# Tuning an antibody against an ArsR/SmtB family transcription factor

The target is an ArsR/SmtB family transcription factor from Actinomycetes: MDRSTAKIFEALGDPVRRFILELVAADEQPAGAVVAAVQQRAPISQPGVSQQRKVLRGAGLVSVRAEGPRRLVARDPPGVDAARA

The starting antibody Fv, numbered sequentially along each chain: VH: DVQLQESGPSLVKPSQTLSLTCSVTGDSISSNRNSWIRKFPGNRLEYMGYVRSEGQTVYNPSLKSRISITRDTSKNQYYLDLNSVTTEDTATYYCANSRRRYWGQGTLVTVSA VL: DIVLTQSPATLSVTPGNSVSLSCRASQSVIMLLHWYQQKSHESPRLLIKFADTSESGIPSRFSGSGSGTDFTLSINSVETEDFGMYFCQQSLSFPFTFGGGTKLEIK

Predicted structure:
């Protein structure tokens, strides 16, 4: 199994990470909105959500860009395509 | 400079399939979420569905198995098929990108015998 | 589905005056609430995203506020080009529902 593909499947093994990916796949979202949406569904701290997002970013499944004072989280198409394979 | 333009018939008979094309210039459809939204008489807007950059579709449950959204990345076009239409499907149909920053001009489709 | 209720349905204003338009959600949408303008015979135009962030190229007289379930679009010193329909839309949960709209018309 390719190391990239294994990393992607490991990242998708967690329900919180799958929810984050669904949330940002529909539209890019402010980082604060991602935290708040996850916290409405699960008893997890803000640092805990940020850690889950970093795992997704490390697997190439999300990206972060700055827009003024906001950080916007978006799905990363190349990483998602690899997971589909 | 992104532009979207809807095309297709303006009149469709009941029970037929409504088929529309969205032609996109200035950006690749494979880099964006690509949406269909319609506006009924009386100003009610309905988000019909979208296709993700990787090709997966998400449909409004209100349209269930009647809706199909497809694309042709080589033509930079995506499509709407709405099956078994009734007069209640009369609306202005818009295509829009994933951030809803860019919309087509809209095309009025009337469903009438 | 998340229901968005806009009020008032129609708002008559003399150019130069300021107005506020309301959008209430049936459940919290956090700040994932967006405002559109649609003039006669035009497509919708995104004005405000994420409750309070103006889209590029939108005049500064438009501003948004609110979070959770209650949101406001404010237009300071309304100009004649501002008359038309205004819609709110949520992007927390698909289907991404729209409000019923507020018609801004000349008094």
């Amino acid at each position: 199994m390719d190391r990239s593909t294994a990393k992607i499947f490991e990242a998708l093994g967690d329900p919180v990470r799958r929810f984050i990916l669904e949330l940002v796949a529909a539209d890019e979202q402010p980082a604060g909105a991602v935290v708040a949406a996850v916290q409405q569904r699960a008893p997890i701290s803000q640092p805990g959500v940020s850690q889950q997002r970093k795992v997704l970013r490390g697997a190439g499944l999300v990206s972060v860009r700055a827009e003024g004072p906001r950080r916007l989280v978006a799905r990363d198409p190349p990483g998602v395509d690899a997971a589909r394979a | 400079d992104v532009q979207l333009q809807e095309s297709g018939p303006s009149l469709v008979k009941p029970s037929q399939t409504l088929s529309l094309t969205c032609s996109v210039t200035g950006d690749s459809i494979s880099s964006n979420r690509n949406s269909w939204i319609r506006k009924f008489p009386g100003n009610r807007l309905e988000y019909m569905g979208y296709v993700r950059s990787e090709g997966q579709t998400v449909y409004n449950p209100s349209l269930k198995s009647r809706i199909s959204i497809t694309r042709d990345t080589s033509k930079n076009q995506y499509y709407l098929d709405l099956n078994s239409v009734t007069t209640e499907d009369t609306a202005t149909y818009y295509c829009a990108n994933s951030r809803r920053r860019y919309w087509g001009q809209g095309t009025l489709v009337t469903v009438s015998a | 589905d998340i229901v968005l209720t806009q009020s008032p349905a129609t708002l008559s204003v003399t150019p130069g005056n300021s107005v506020s338009l309301s959008c209430r959600a049936s459940q919290s949408v956090i700040m994932l609430l967006h405002w559109y303008q649609q003039k006669s015979h035009e497509s919708p135009r995104l004005l405000i995203k994420f409750a309070d962030t103006s889209e590029s190229g939108i005049p500064s007289r438009f501003s948004g506020s609110g979070s959770g379930t209650d949101f406001t679009l404010s237009i300071n010193s309304v100009e004649t080009e501002d008359f038309g329909m205004y819609f709110c839309q949520q992007s927390l949960s698909f289907p991404f529902t729209f409000g019923g709209g507020t018609k801004l018309e000349i008094k």

All structures and outcomes here are computed predictions, not measurements.

## Candidate 1

The mutations are heavy E54D, heavy R100G and light L32I. Heavy E54 and R100 form salt bridges with target R75 and D27, while light L32 rests against target Q29 and A33.

Under this variant, interaction with the target is predicted to be disfavoured. No reliable pose emerges, so the cause is unclear and the starting design remains the parent.

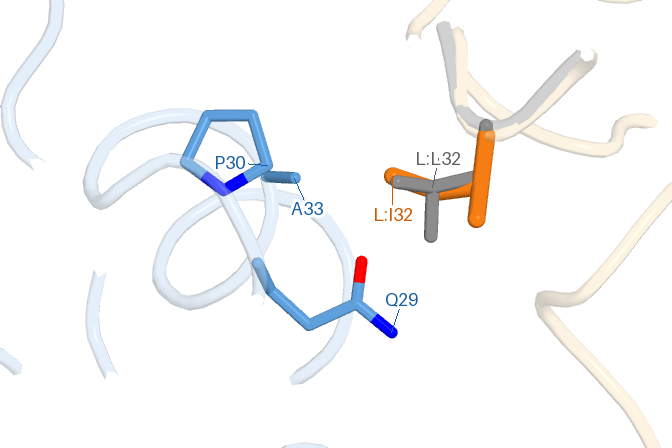
Light L32I overlaid on the parent's pose near target Q29, P30 and A33, with the old side chain gray, the new one orange and the target blue. Throughout, dashed lines are the polar contacts of just the one model drawn; only those that persist from model to model count as bonds in the text.

## Candidate 2

Heavy R52E, E54Y and R100Y replace three charged residues. R52 touches target A25 near the like-charged R75; the other two bridge to target R75 and D27.

The prediction is probably a worse binder, with no dependable pose. Removing two salt bridges together may contribute.

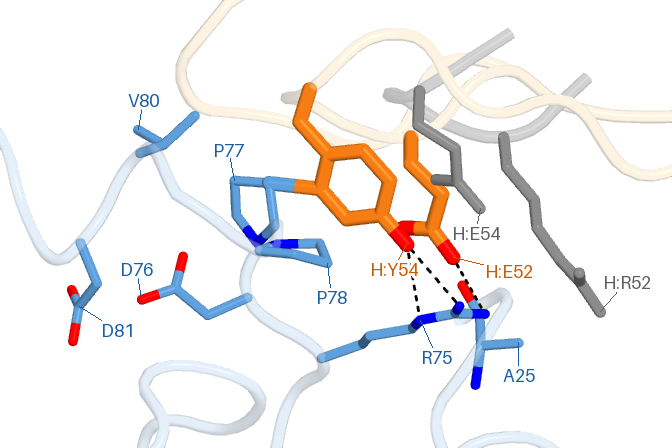
Heavy E54Y and R52E near target A25, R75 and D76.

## Candidate 3

Heavy G55L, at a position without lasting contact, joins light I30W and L32I. In CDR-L1, I30 lies against target A36, A37 and Q40, and L32 against target Q29 and A33.

Against the parent, the computed binding outcome is a loss, and the pose is uncertain. Tryptophan may be too bulky against this helix, though it is not tested alone.

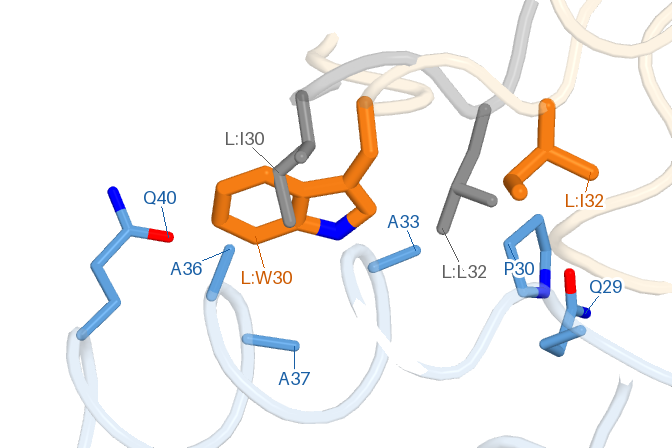
Light I30W and L32I near target A33, A36, A37 and Q40.

## Candidate 4

Light S93L puts a hydrophobic side chain in CDR-L3, where the serine has no consistent target contact.

In silico, affinity improves, and this becomes the parent. The leucine makes no stable contact either, so the reason is not evident. Elsewhere, heavy R33 gains target D27, light F50 trades target Q29 for R70, and heavy E54 loses its salt bridge.

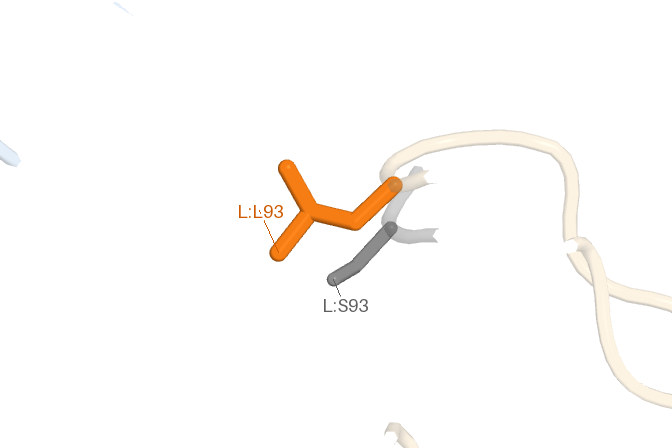
Light S93L, with no target residue close enough to draw.

## Candidate 5

Heavy S53I and light S91H replace two serines. The first hydrogen-bonds to target D76, and the second makes a backbone hydrogen bond with target Q29.

Predicted interaction is essentially unaffected, so the parent stays. Heavy I53 loses its contact, while light H91 keeps the backbone bond and reaches target D27. These changes may offset each other.

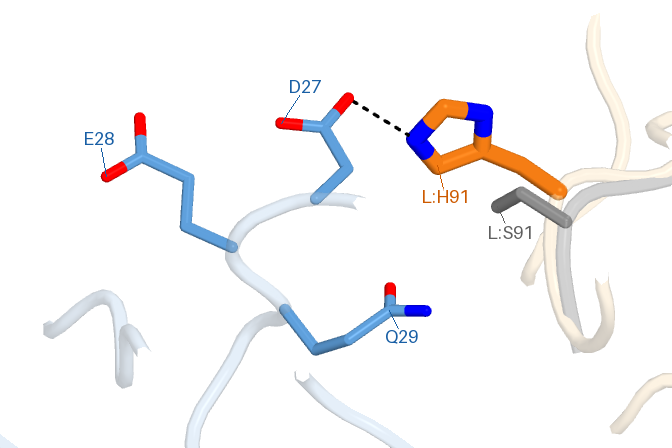
Light S91H beside target D27, E28 and Q29.

## Candidate 6

Heavy E54D comes with light S91T and F96L. Heavy E54 now sits near the like-charged target D76, light S91 bonds through the backbone to target Q29, and light F96 contacts target A26 and D27.

The modelled result is probably a much better binder, and all three mutations carry forward. Heavy D54 meets target P77, light T91 adds packing against target D27, and light L96 keeps A26. Light L92 gains a backbone bond to target Q29, and light L93 reaches target E22. Less repulsion and a better-seated CDR-L3 are plausible reasons, but no single mutation can take the credit.

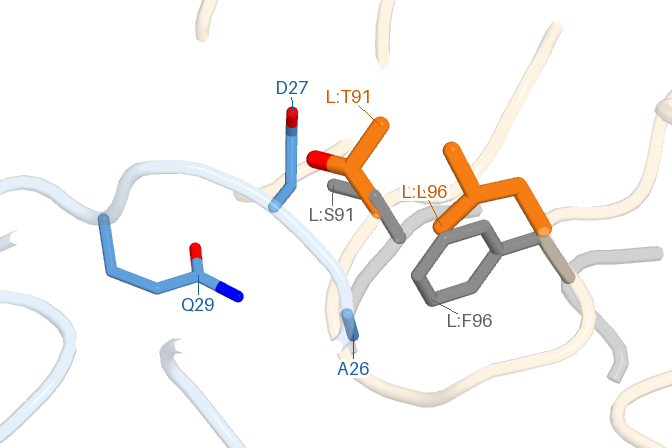
Light S91T and F96L beside target A26, D27 and Q29.

## Candidate 7

Light I30M and F50L alter two hydrophobic contacts: I30 with target A36 and A37, and F50 with target P30 and R70.

The predicted outcome for binding is a large loss, without a trustworthy pose. Leucine may not replace a flat ring against proline and arginine, or flexible methionine may fit the helix poorly.

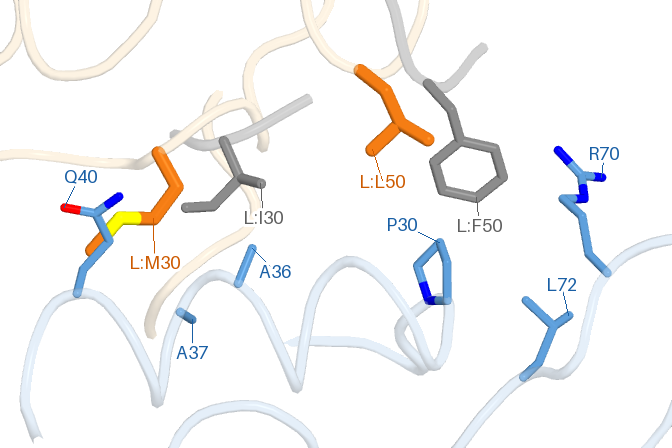
Light I30M and F50L near target P30, A36, A37 and R70.

## Candidate 8

Heavy R33K joins light I30M and T91S. Heavy R33 hydrogen-bonds to the backbone of target V24 and A25 and touches D27. Light I30 contacts target A36 and A37, and light T91 contacts target D27 and Q29.

Computed affinity declines relative to the parent. Heavy K33 only grazes target A25, light M30 adds target A33, and light S91 keeps its partners. Methionine at light 30 features in another loss, but these contacts do not single out a cause.

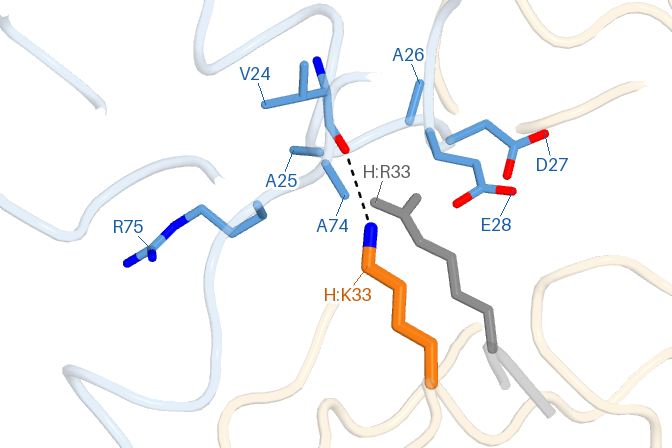
Heavy R33K near target V24, A25 and D27.

## Candidate 9

Heavy S98V and R100Q both sit in CDR-H3. S98 brushes target D27, and R100 forms a salt bridge with it.

Interaction is expected to be about unchanged, and the parent stays. Neither new residue holds a contact, while light D52 gains a salt bridge to target R70 and heavy R33 bonds to the backbone of target A26. The heavy R100 bridge appears dispensable here.

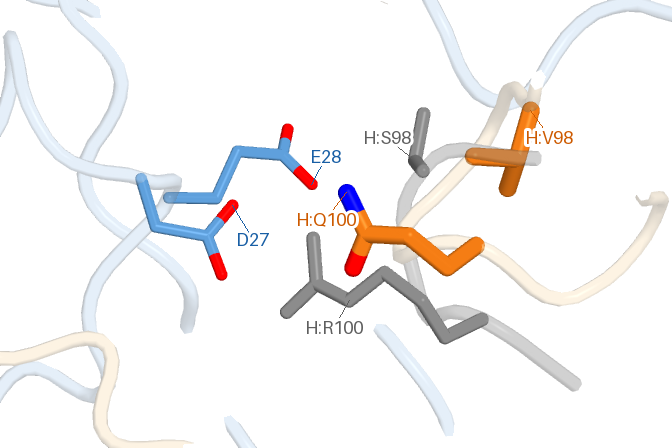
Heavy R100Q and S98V near target D27 and E28.

## Candidate 10

Heavy R33D reverses the charge of a residue touching target V24, A25 and D27. Light L32I reshapes one lying against target P30 and A33.

The prediction is probably a better binder, making this the new parent. Heavy D33 has no lasting contact, and light I32 keeps both partners. New packing appears elsewhere: heavy R52 with target R75, heavy R99 with target E28, and light F50 with target L72. Removing the long arginine may let neighbouring loops settle, though the two mutations are not separated.

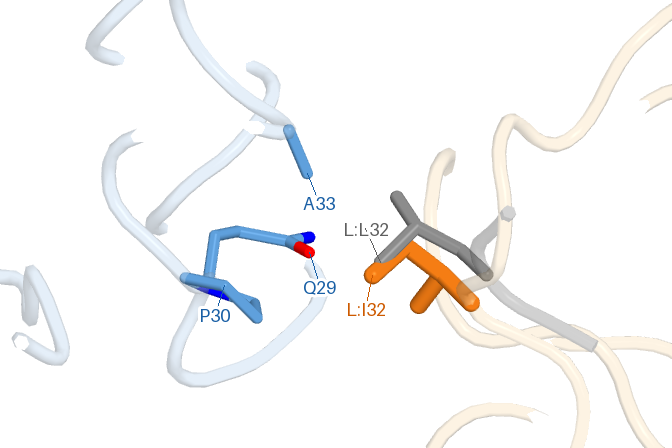
Light L32I beside target Q29, P30 and A33.

## Candidate 11

Heavy R52E accompanies light I30F and T91H. Heavy R52 lies against target R75, and light I30 against target A33 and A36. Light T91 hydrogen-bonds to target D27 and, through the backbone, to Q29.

Compared with the parent, modelled binding suffers a large loss, and no clear pose forms. Histidine at light 91 was tolerated earlier, so suspicion leans toward the ring at light 30 or the charge reversal.

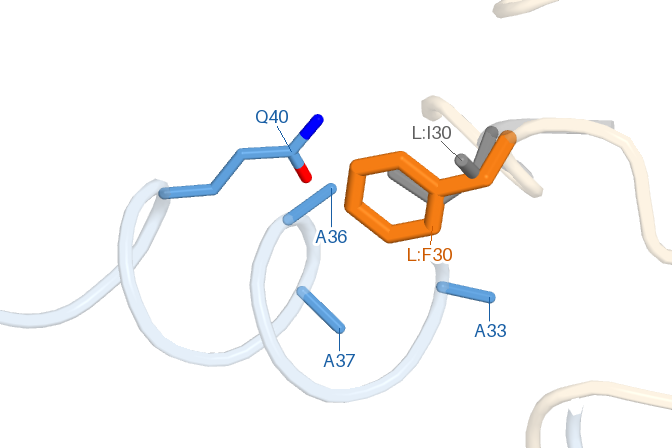
Light I30F overlaid on the parent's pose near target A33, A36, A37 and Q40.

## Candidate 12

The mutations are heavy D54S, V58L and R99Y. D54 touches target P78, V58 skims target A25, and R99 both packs and forms a salt bridge with target E28.

In silico, affinity is on par with the parent, which is retained. S54 loses its contact, L58 sits more firmly on target A25, and Y99 still meets target E28. Packing, plus new bonds from heavy R52 to the target backbone, may cover for the missing salt bridge.

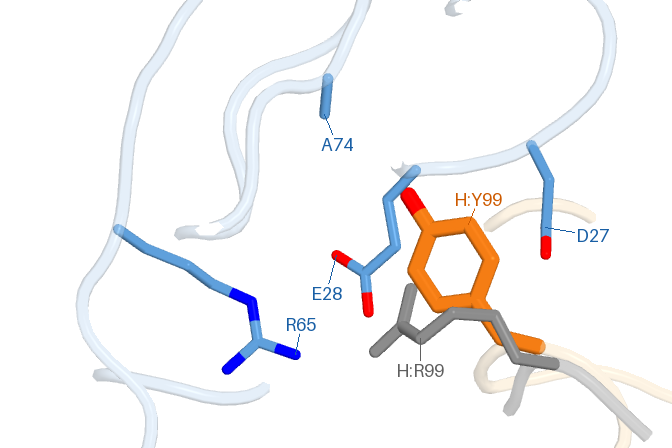
Heavy R99Y near target D27, E28 and R65.

## Candidate 13

Light L92R puts a charge where leucine packs against target L23 and makes a backbone bond with target Q29.

Under this variant, predicted interaction is strongly disfavoured. Arginine adds a hydrogen bond to target Q29 but gives up L23. The pose shifts, and CDR-L1 loses contacts with target A33, A36 and Q40. The leucine pairing likely anchors the light chain in a way an extra polar bond cannot.

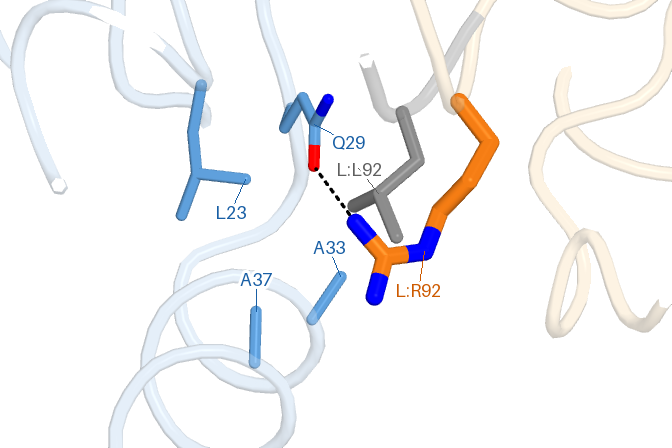
Light L92R near target L23, Q29, A33 and A37.

## Candidate 14

Light T53W enlarges a CDR-L2 residue that hydrogen-bonds to target R70.

By computation, this is probably a worse binder. Tryptophan spreads across target P30, R70 and L72, but the hydrogen bond disappears, as do light D52's salt bridge and light F50's contact with R70. The added bulk seems to disrupt the network around that arginine.

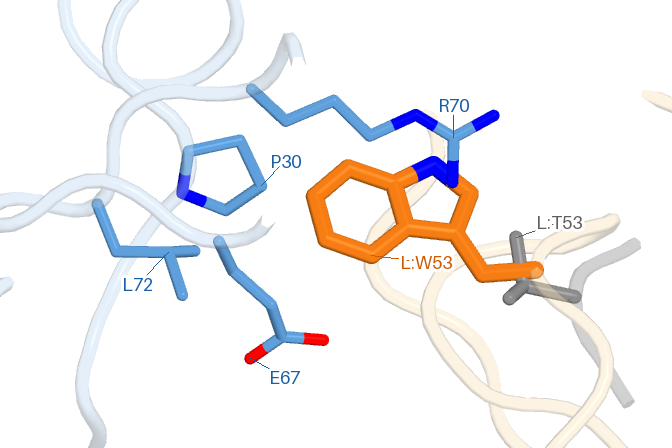
Light T53W beside target P30, R70 and L72.

## Candidate 15

Heavy D54F and R99E come with light D52T. Heavy D54 touches target P78, while heavy R99 and light D52 form salt bridges with target E28 and R70.

The expected binding outcome is a large loss, with no credible pose. Two bridging charges are removed, and heavy E99 would face the acidic target D27 and E28, so repulsion is a plausible contributor.

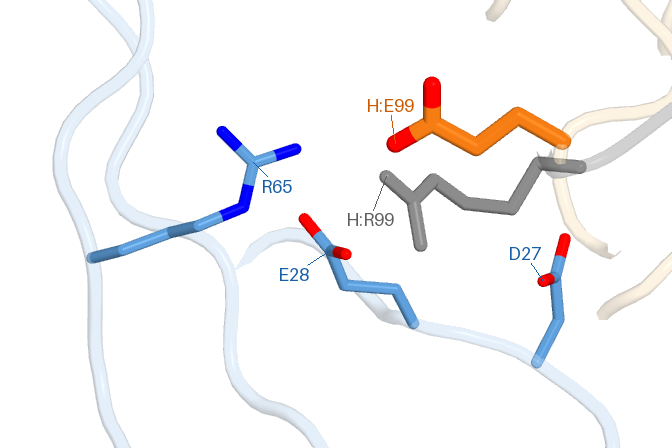
Heavy R99E overlaid on the parent's pose near target D27, E28 and R65.

## Candidate 16

Heavy Q56N shortens a CDR-H2 side chain with no persistent target contact.

Modelled affinity matches the parent's, so the mutation is not kept. Asparagine also stays clear of the target, which likely explains the indifference.

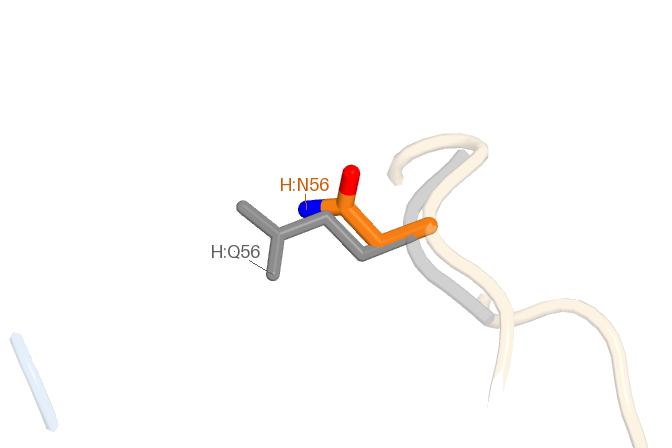
Heavy Q56N, with no target residue within drawing range.

## Candidate 17

Heavy S53D joins light T91L and L92F. Heavy S53 just reaches target P77. Light T91 hydrogen-bonds to target D27, light L92 packs against target L23, and both make backbone bonds with target Q29.

Interaction is predicted to be heavily disfavoured, and the pose is unresolved. Two larger side chains may crowd CDR-L3, although the added heavy-chain charge could also matter.

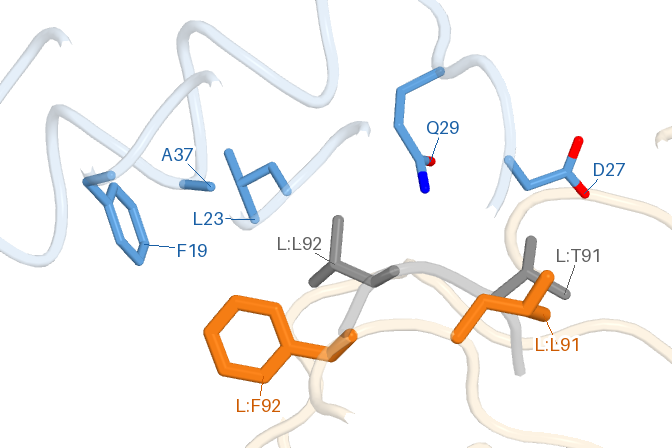
Light L92F and T91L near target F19, L23, D27 and Q29.

## Candidate 18

Heavy D54S and V58P accompany light T91A. Heavy D54 touches target P78, heavy V58 grazes target A25, and light T91 bonds to target D27 and Q29.

The predicted binder is probably no better or worse, and the parent stands. Heavy S54 bonds to target D76, and heavy P58 still grazes A25. Light A91 keeps the D27 packing and Q29 backbone bond, suggesting that the threonine hydroxyl is optional.

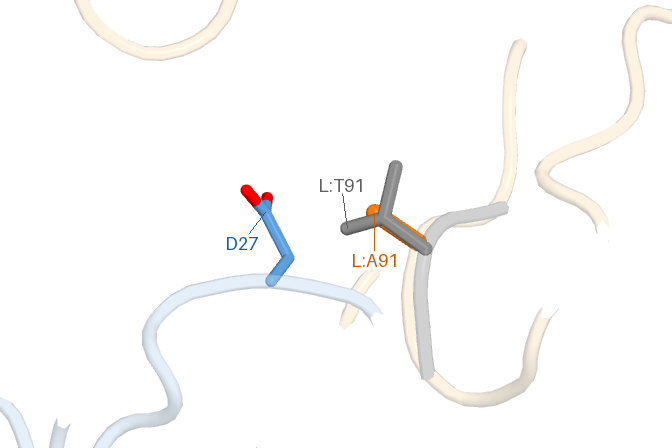
Light T91A beside target D27.

## What the target wants

The best design is candidate 10, with a confidently modelled interface and far better predicted binding than the start. It carries heavy R33D and E54D with light L32I, S91T, S93L and F96L.

Its sequence: VH: DVQLQESGPSLVKPSQTLSLTCSVTGDSISSNDNSWIRKFPGNRLEYMGYVRSDGQTVYNPSLKSRISITRDTSKNQYYLDLNSVTTEDTATYYCANSRRRYWGQGTLVTVSA VL: DIVLTQSPATLSVTPGNSVSLSCRASQSVIMILHWYQQKSHESPRLLIKFADTSESGIPSRFSGSGSGTDFTLSINSVETEDFGMYFCQQTLLFPLTFGGGTKLEIK

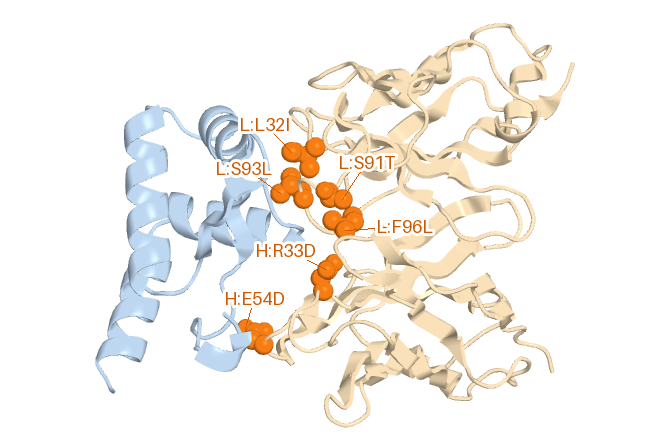
The whole final complex, with the target pale blue, the binder pale orange and the side chains that differ from the start as orange spheres.

The predictions favor a hydrophobic CDR-L3 against the target's helical F19, E22, L23 and A26, supplied by light L92, L93, F94 and L96. Leucine at light 92 has the clearest support, since arginine alone is very costly. Light 91 and 92 make backbone bonds to target Q29, and position 91 accepts several side chains.

In CDR-L1, they favor isoleucines at light 30 and 32 against target P30, A33 and A36. Every replacement at light 30 fares worse, though always alongside other mutations. Around target R70, they favor an aromatic light F50, an acidic D52 and a small, polar T53, with light K49 bridging to target E67.

The heavy chain appears more forgiving. R99 and R100 complement target E28 and D27, yet each can lose its charge in an otherwise altered variant at little predicted cost, and heavy 33 needs no direct contact. The predictions argue against charge at light 92, bulk at light 53 and, less certainly, rings at light 30 or glutamate at heavy 52 or 99.